# Substitutions in a minibinder for a head-tail adaptor protein

The target is a head-tail adaptor protein from Micrococcales.

Target sequence: MAGEIVVRLRDVATGVDPYGNPVETTTETAIPGAFFAPEQASRESTEVGRESVTIKPSLYFPKSWPDITARDRVRVRGREYAVDGEPADWRSPWGSSLGGLVVTLQRVEG

Starting binder sequence: GKYPFPELDLDEEDDIKEIFEEMVKYAYAKLKLKFDKKRIERLEKIGIKNAENFKKEYELDIEEYLRIAFLIVWRAVKNQ

In silico complex, binder last:
Amino acid sequence: MAGEIVVRLRDVATGVDPYGNPVETTTETAIPGAFFAPEQASRESTEVGRESVTIKPSLYFPKSWPDITARDRVRVRGREYAVDGEPADWRSPWGSSLGGLVVTLQRVEG
Amino acid sequence: GKYPFPELDLDEEDDIKEIFEEMVKYAYAKLKLKFDKKRIERLEKIGIKNAENFKKEYELDIEEYLRIAFLIVWRAVKNQ
Repeated sequence: MAGEIVVRLRDVATGVDPYGNPVETTTETAIPGAFFAPEQASRESTEVGRESVTIKPSLYFPKSWPDITARDRVRVRGREYAVDGEPADWRSPWGSSLGGLVVTLQRVEG
Repeated sequence: GKYPFPELDLDEEDDIKEIFEEMVKYAYAKLKLKFDKKRIERLEKIGIKNAENFKKEYELDIEEYLRIAFLIVWRAVKNQ
């Protein structure tokens, strides 16, 4: 099977503690079929000099629409990322075989 | 189903450019964007570069390549 397995991390409400505070549990779900584009630093030339530009990491799911939302985090190749915005759900006008889901990720920064 | 580019040769640079150009133009038409030759050419180059990285890493066959290419192009056109 093409692609790799990633892990969706999602907080779900499980109740309240004895002090009335909400309690959430992080669930982990394995999601197959991901094609991962890692974060890239690229060199850009300008009239003054060279600059580095960072390209955000992303996941592509061809012909697959896993349940990943903007509130989720994803572990890819042992590293955790936050989902950056709503994943893009594309339906192919050429039939079912070209569509899929695109998930933009961002590094978790302290 | 039937792909719009059934005779793509992934080793031919002109075939690659043609399929990405068609994908970008199609996305512009579907999204009712005004055609802009310079932007279309830029998006083709970006799409090709990103798709080639996937082709090498995952050893894609033609069908997988086309699916990834489509998603790359749609993302690029929509987010421009």

All structures and outcomes described here are computed, and none has been checked by experiment.

## The binder's N-terminal loop and helices 2 and 3

Round 1 changes the binder's P to I at position 4, R to T at 75 and K to W at 78. P4 rests on target W94, R75 hydrogen-bonds to target S58 and Y60 and touches V102, and K78 has no stable partner. The variant underperforms in silico. No reliable complex emerges, so the cause cannot be located.

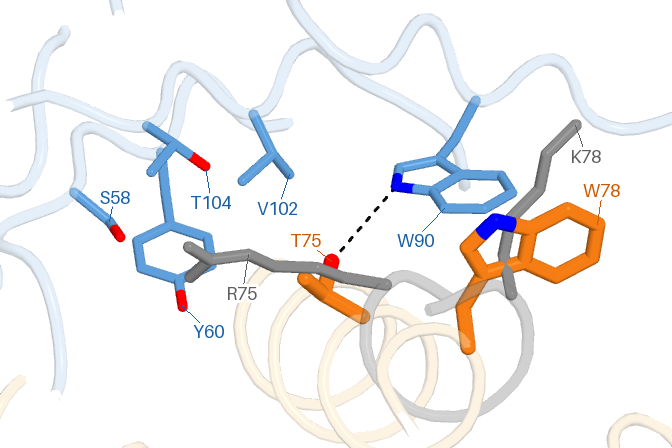
R to T at 75 and K to W at 78 near target S58, Y60 and W90, with old side chains gray, new ones orange and target residues blue. These views use one predicted model apiece and draw its polar contacts as dashes; only those that persist from model to model count as bonds in the text.

Round 2 tries P to A at position 4, against target W94, and E to D at 57, which forms a salt bridge with target R77 near the like-charged E4. Predicted affinity is essentially unchanged. The binder shifts and loosens its contact with W94, but the shorter acid still reaches R77.

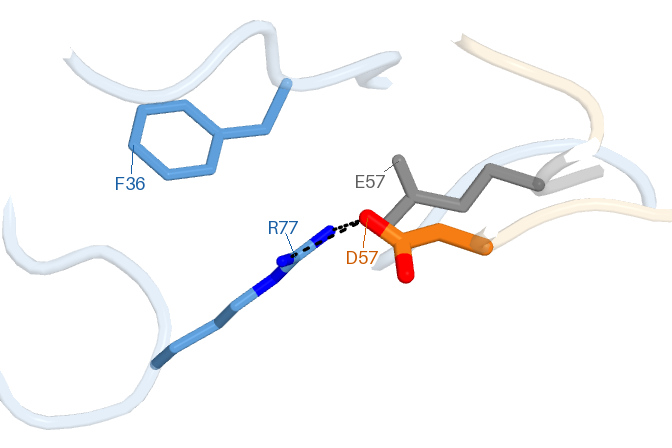
E to D at 57, with target F36 and R77.

Round 3 combines Y to R at position 58, L to S at 66 and F to Y at 70. Y58 lies on target G3 and F35 and hydrogen-bonds to E4, R77 and the F36 backbone. L66 grazes target L98, while F70 contacts W90, W94 and L98. The combination is predicted to impair binding. Its placement is uncertain, perhaps because two aromatic contacts are disturbed together.

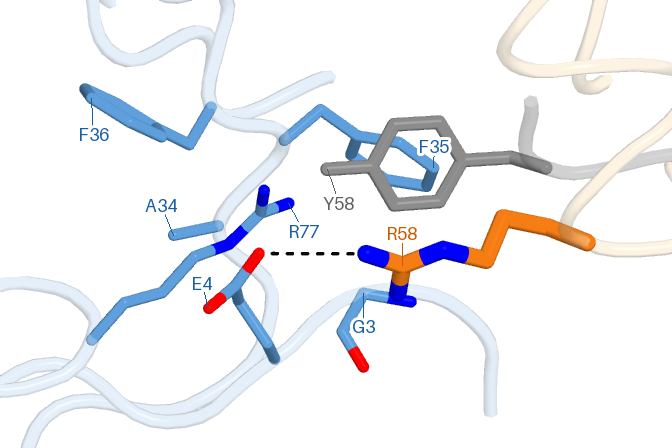
Y to R at 58, with target E4, F35, F36 and R77.

## Helix 3 and the target's W90 region

Round 4 substitutes E to D at position 63, which lacks a steady contact, and W to M at 74, which lies against target W90. Predicted affinity is much higher, and this variant becomes the parent, the design on which later substitutions are made. M74 keeps the W90 contact and binder L31 joins it, although binder R75 loses its hydrogen bonds to target S58 and Y60. Flexible methionine may fit W90 better than a bulky indole, but neither substitution is tested alone.

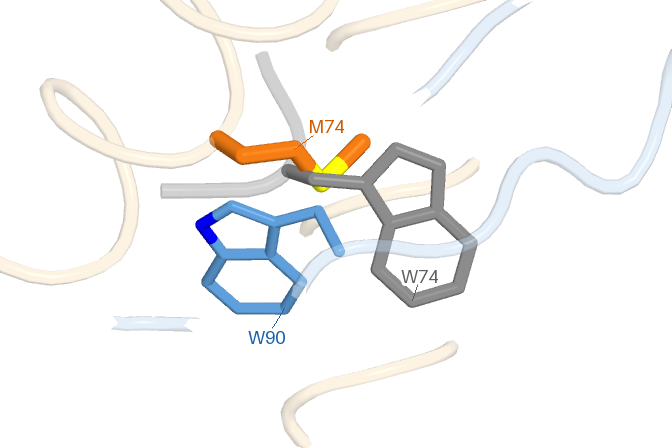
W to M at 74, with target W90.

Round 5 changes F to L at position 70, where the parent's ring lies along target R91 through W94 and G99. The variant comes out far behind in the prediction. Leucine retains only S92, suggesting that covering this loop takes a broad, flat side chain.

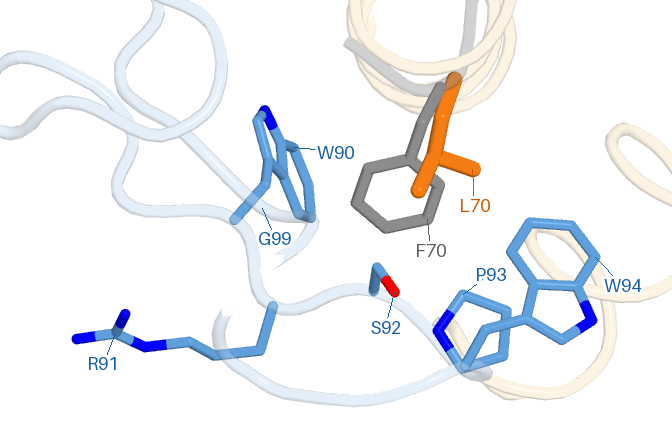
F to L at 70, with target W90 through W94 and G99.

Round 6 introduces K to R at position 2, L to Y at 66 and M to Q at 74. The first two residues brush target W94 and L98, respectively, and M74 meets W90. Predicted affinity is lower. Q74 still touches W90, but binder L31 no longer does. A polar amide may suit this hydrophobic spot poorly, though the other substitutions could contribute.

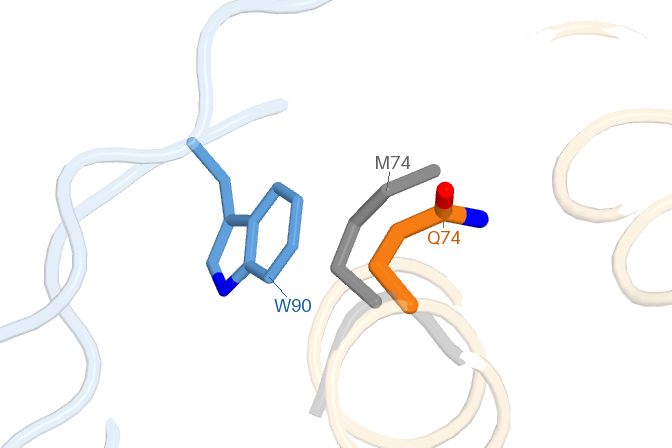
M to Q at 74, with target W90.

## Helix 2 and the target's F35 and Y60 surface

Round 7 changes F to Y at position 54, which sits against target F35, F36, A37 and Y60. This is predicted to impair binding severely. Y54 hydrogen-bonds to the backbone of F36 and A37, while binder Y58 loses its own bond to F36. The added hydroxyl probably crowds the site and competes with Y58.

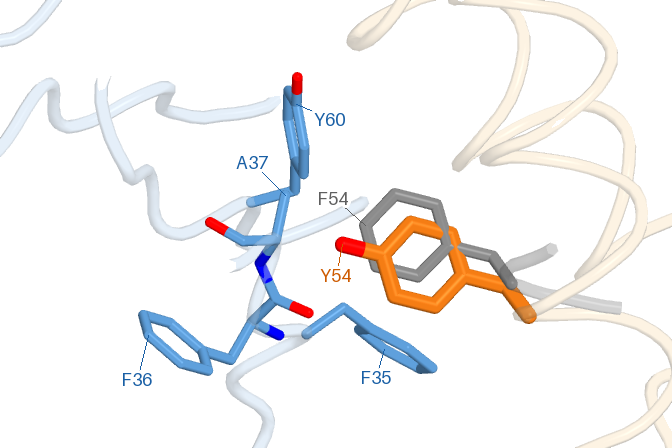
F to Y at 54, with target F35, F36, A37 and Y60.

Round 8 makes E to F at position 22, Y to L at 58 and L to I at 71. E22 skims target W94, Y58 bonds to E4, R77 and F36, and L71 nestles among Y60, P62, W90, G100 and V102. The variant underperforms by a wide margin in silico. No dependable binding mode is found. Leucine cannot make tyrosine's side-chain hydrogen bonds, and isoleucine's branching may fit poorly at 71.

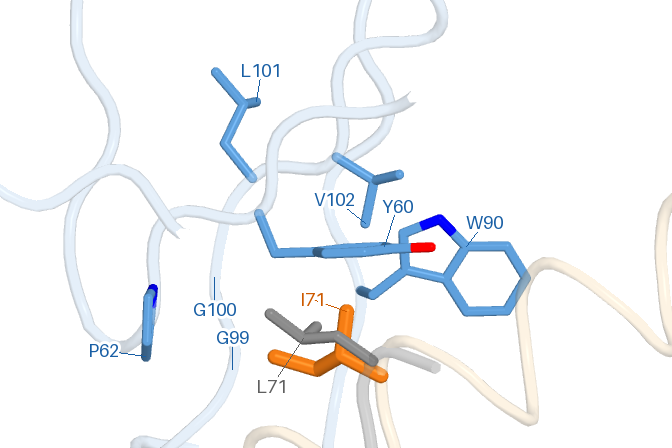
L to I at 71, with target Y60, P62, W90 and V102.

Round 9 substitutes E to K at position 41, which has no persistent target contact. The prediction shows no appreciable change, and the parent is kept. Lysine also finds no partner, which probably explains why the charge reversal is tolerated.

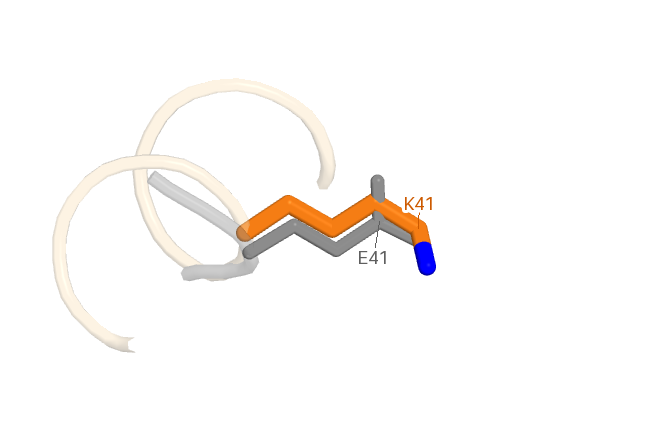
E to K at 41, with no target residue close enough to draw.

## Contacts across the three helices

Round 10 combines Y to D at position 26, N to H at 50 and L to H at 66. Y26 leans on target P93 and W94, while N50 and L66 lightly touch Q40 and L98, respectively. Predicted affinity is much lower. D26 and H66 make no steady contact, H50 makes only glancing ones, and binder F70 loses target S92, P93 and W94. Y26 may help hold that loop against F70.

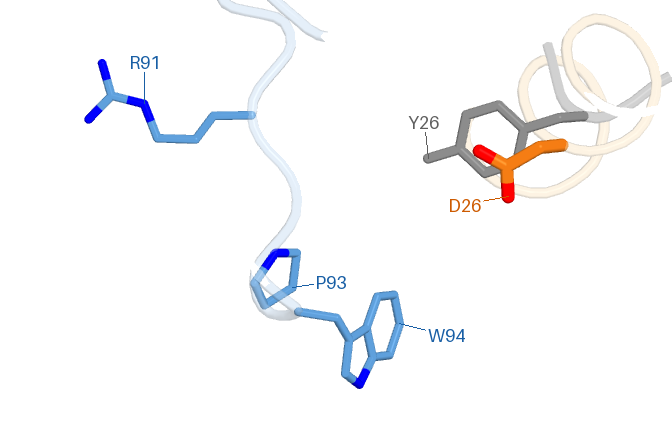
Y to D at 26, with target R91, P93 and W94.

Round 11 tries E to P at position 57, E to N at 64 and L to A at 71. E57 pairs with target R77, E64 grazes A2, and L71 fills the patch between Y60 and W90. In the prediction, the variant falls far behind. It cannot be placed reliably. Proline removes the salt bridge and may distort helix 2, and alanine probably leaves a cavity.

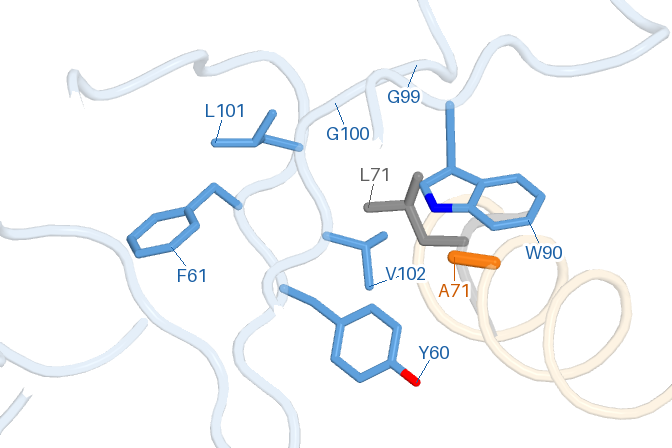
L to A at 71, with target Y60, W90 and V102.

Round 12 changes M to I at position 23, F to W at 54 and R to Q at 67. M23 touches target W94, and F54 covers F35 through A37 and Y60. R67 contacts target P62, L98 and the like-charged K63, and hydrogen-bonds to the S97 backbone. Together these are predicted to impair binding greatly. With no trustworthy complex, the cause is unclear, though tryptophan may crowd position 54.

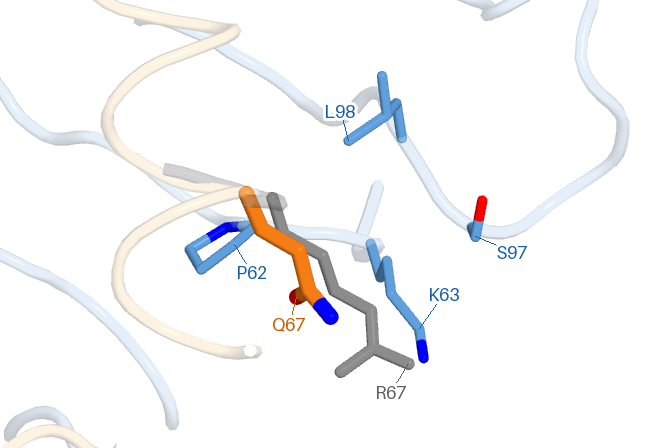
R to Q at 67, with target P62, K63, S97 and L98.

Round 13 makes only R to A at position 67, replacing the arginine beside target K63 and S97. The variant outperforms the parent in silico and takes its place. Alanine gives up the S97 bond but still touches P62, K63 and L98, and binder D63 now contacts K63. Relief of charge repulsion or crowding probably outweighs the lost bond. Glutamine also removes the charge, but its effect in round 12 is obscured by the accompanying substitutions.

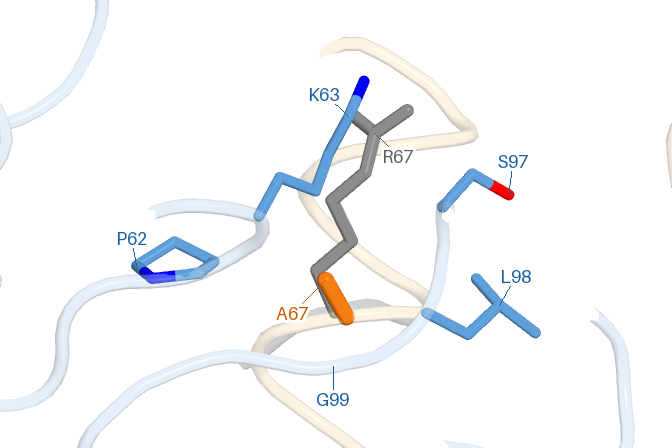
R to A at 67, with target P62, K63, S97 and L98.

## The target's strands around F35 and Y60

Round 14 substitutes F to L at position 54, against target F35 through A37 and Y60. Predicted affinity stays about level, so the parent is retained. Leucine touches only Y60, while binder R75 gains a hydrogen bond to target S58. The site appears to tolerate a smaller hydrophobic residue better than a larger one.

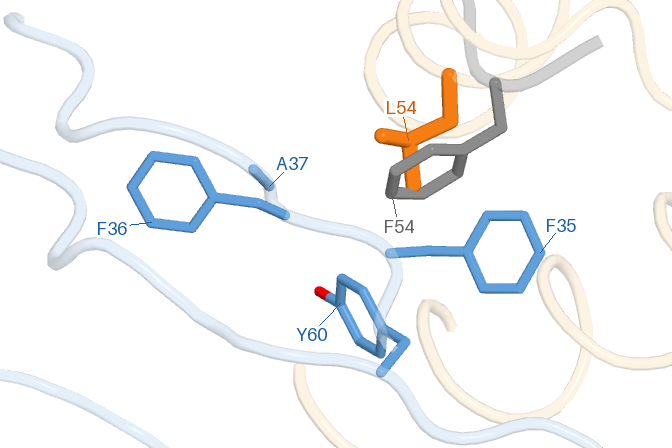
F to L at 54, with target F35, F36, A37 and Y60.

Round 15 pairs the same F to L at position 54 with P to D at 6 and R to N at 75. P6 has no stable partner, and R75 hydrogen-bonds to target Y60 and the K56 backbone while touching V102. The variant comes out ahead in the prediction and becomes the parent. N75 bonds to target S58, Y60 and T104, L54 touches A37 and Y60, and binder I46 and K49 reach target Q40. Since leucine alone is neutral and D6 makes no steady contact, the compact amide at 75 is a plausible but unproven source of the gain.

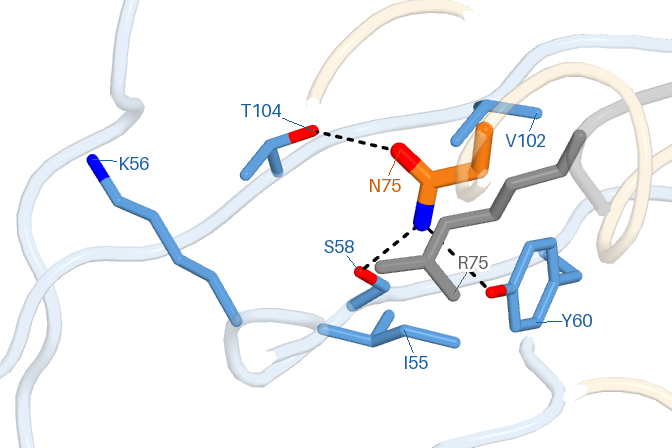
R to N at 75, with target K56, S58, Y60, V102 and T104.

Round 16 changes Y to L at position 58 and L to F at 66. Y58 rests on target G3, E4 and F35 and bonds to E4, R77 and F36, whereas L66 only brushes L98. Predicted affinity drops sharply. L58 keeps just F35, F66 remains marginal, and binder I46 and K49 lose target Q40. The missing tyrosine hydrogen bonds are the likeliest cause.

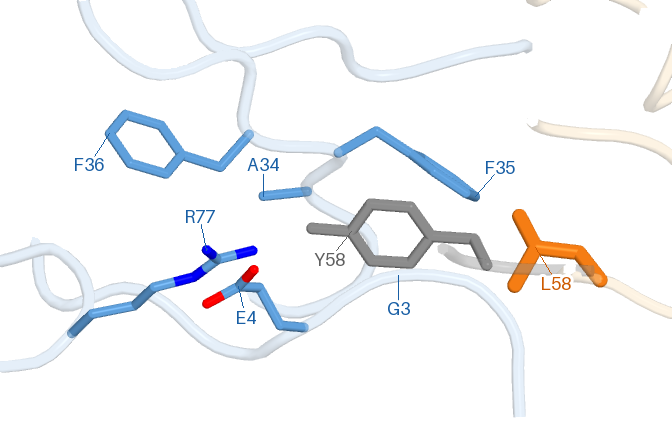
Y to L at 58, with target E4, F35, F36 and R77.

## The overall interface

The best design comes from round 15 and far outperforms the start in silico, with a confidently predicted interface. It carries P to D at position 6, F to L at 54, E to D at 63, R to A at 67, W to M at 74 and R to N at 75.

Final binder sequence: GKYPFDELDLDEEDDIKEIFEEMVKYAYAKLKLKFDKKRIERLEKIGIKNAENLKKEYELDIDEYLAIAFLIVMNAVKNQ

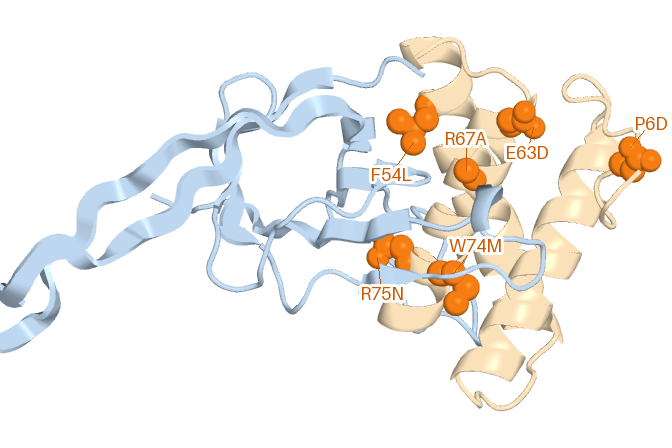
The final complex, with the target pale blue, the binder pale orange and side chains that differ from the start as orange spheres.

The predictions favor hydrophobic coverage of the target's W90 to W94 segment, with phenylalanine at binder position 70, tyrosine at 26 and probably methionine at 74. Leucine at 71 fills the patch between target Y60 and W90, though its replacements are tested only in combination. Around target F35 and R77, they favor tyrosine at 58, an acid at 57, and leucine or phenylalanine at 54. Alanine at 67 suits the area near target K63, and asparagine at 75 appears to suit S58, Y60 and T104.

They disfavor a hydroxyl or extra bulk at 54, a positive charge at 67, leucine at 70 and, less certainly, a polar residue at 74 or loss of the tyrosine at 26 or 58.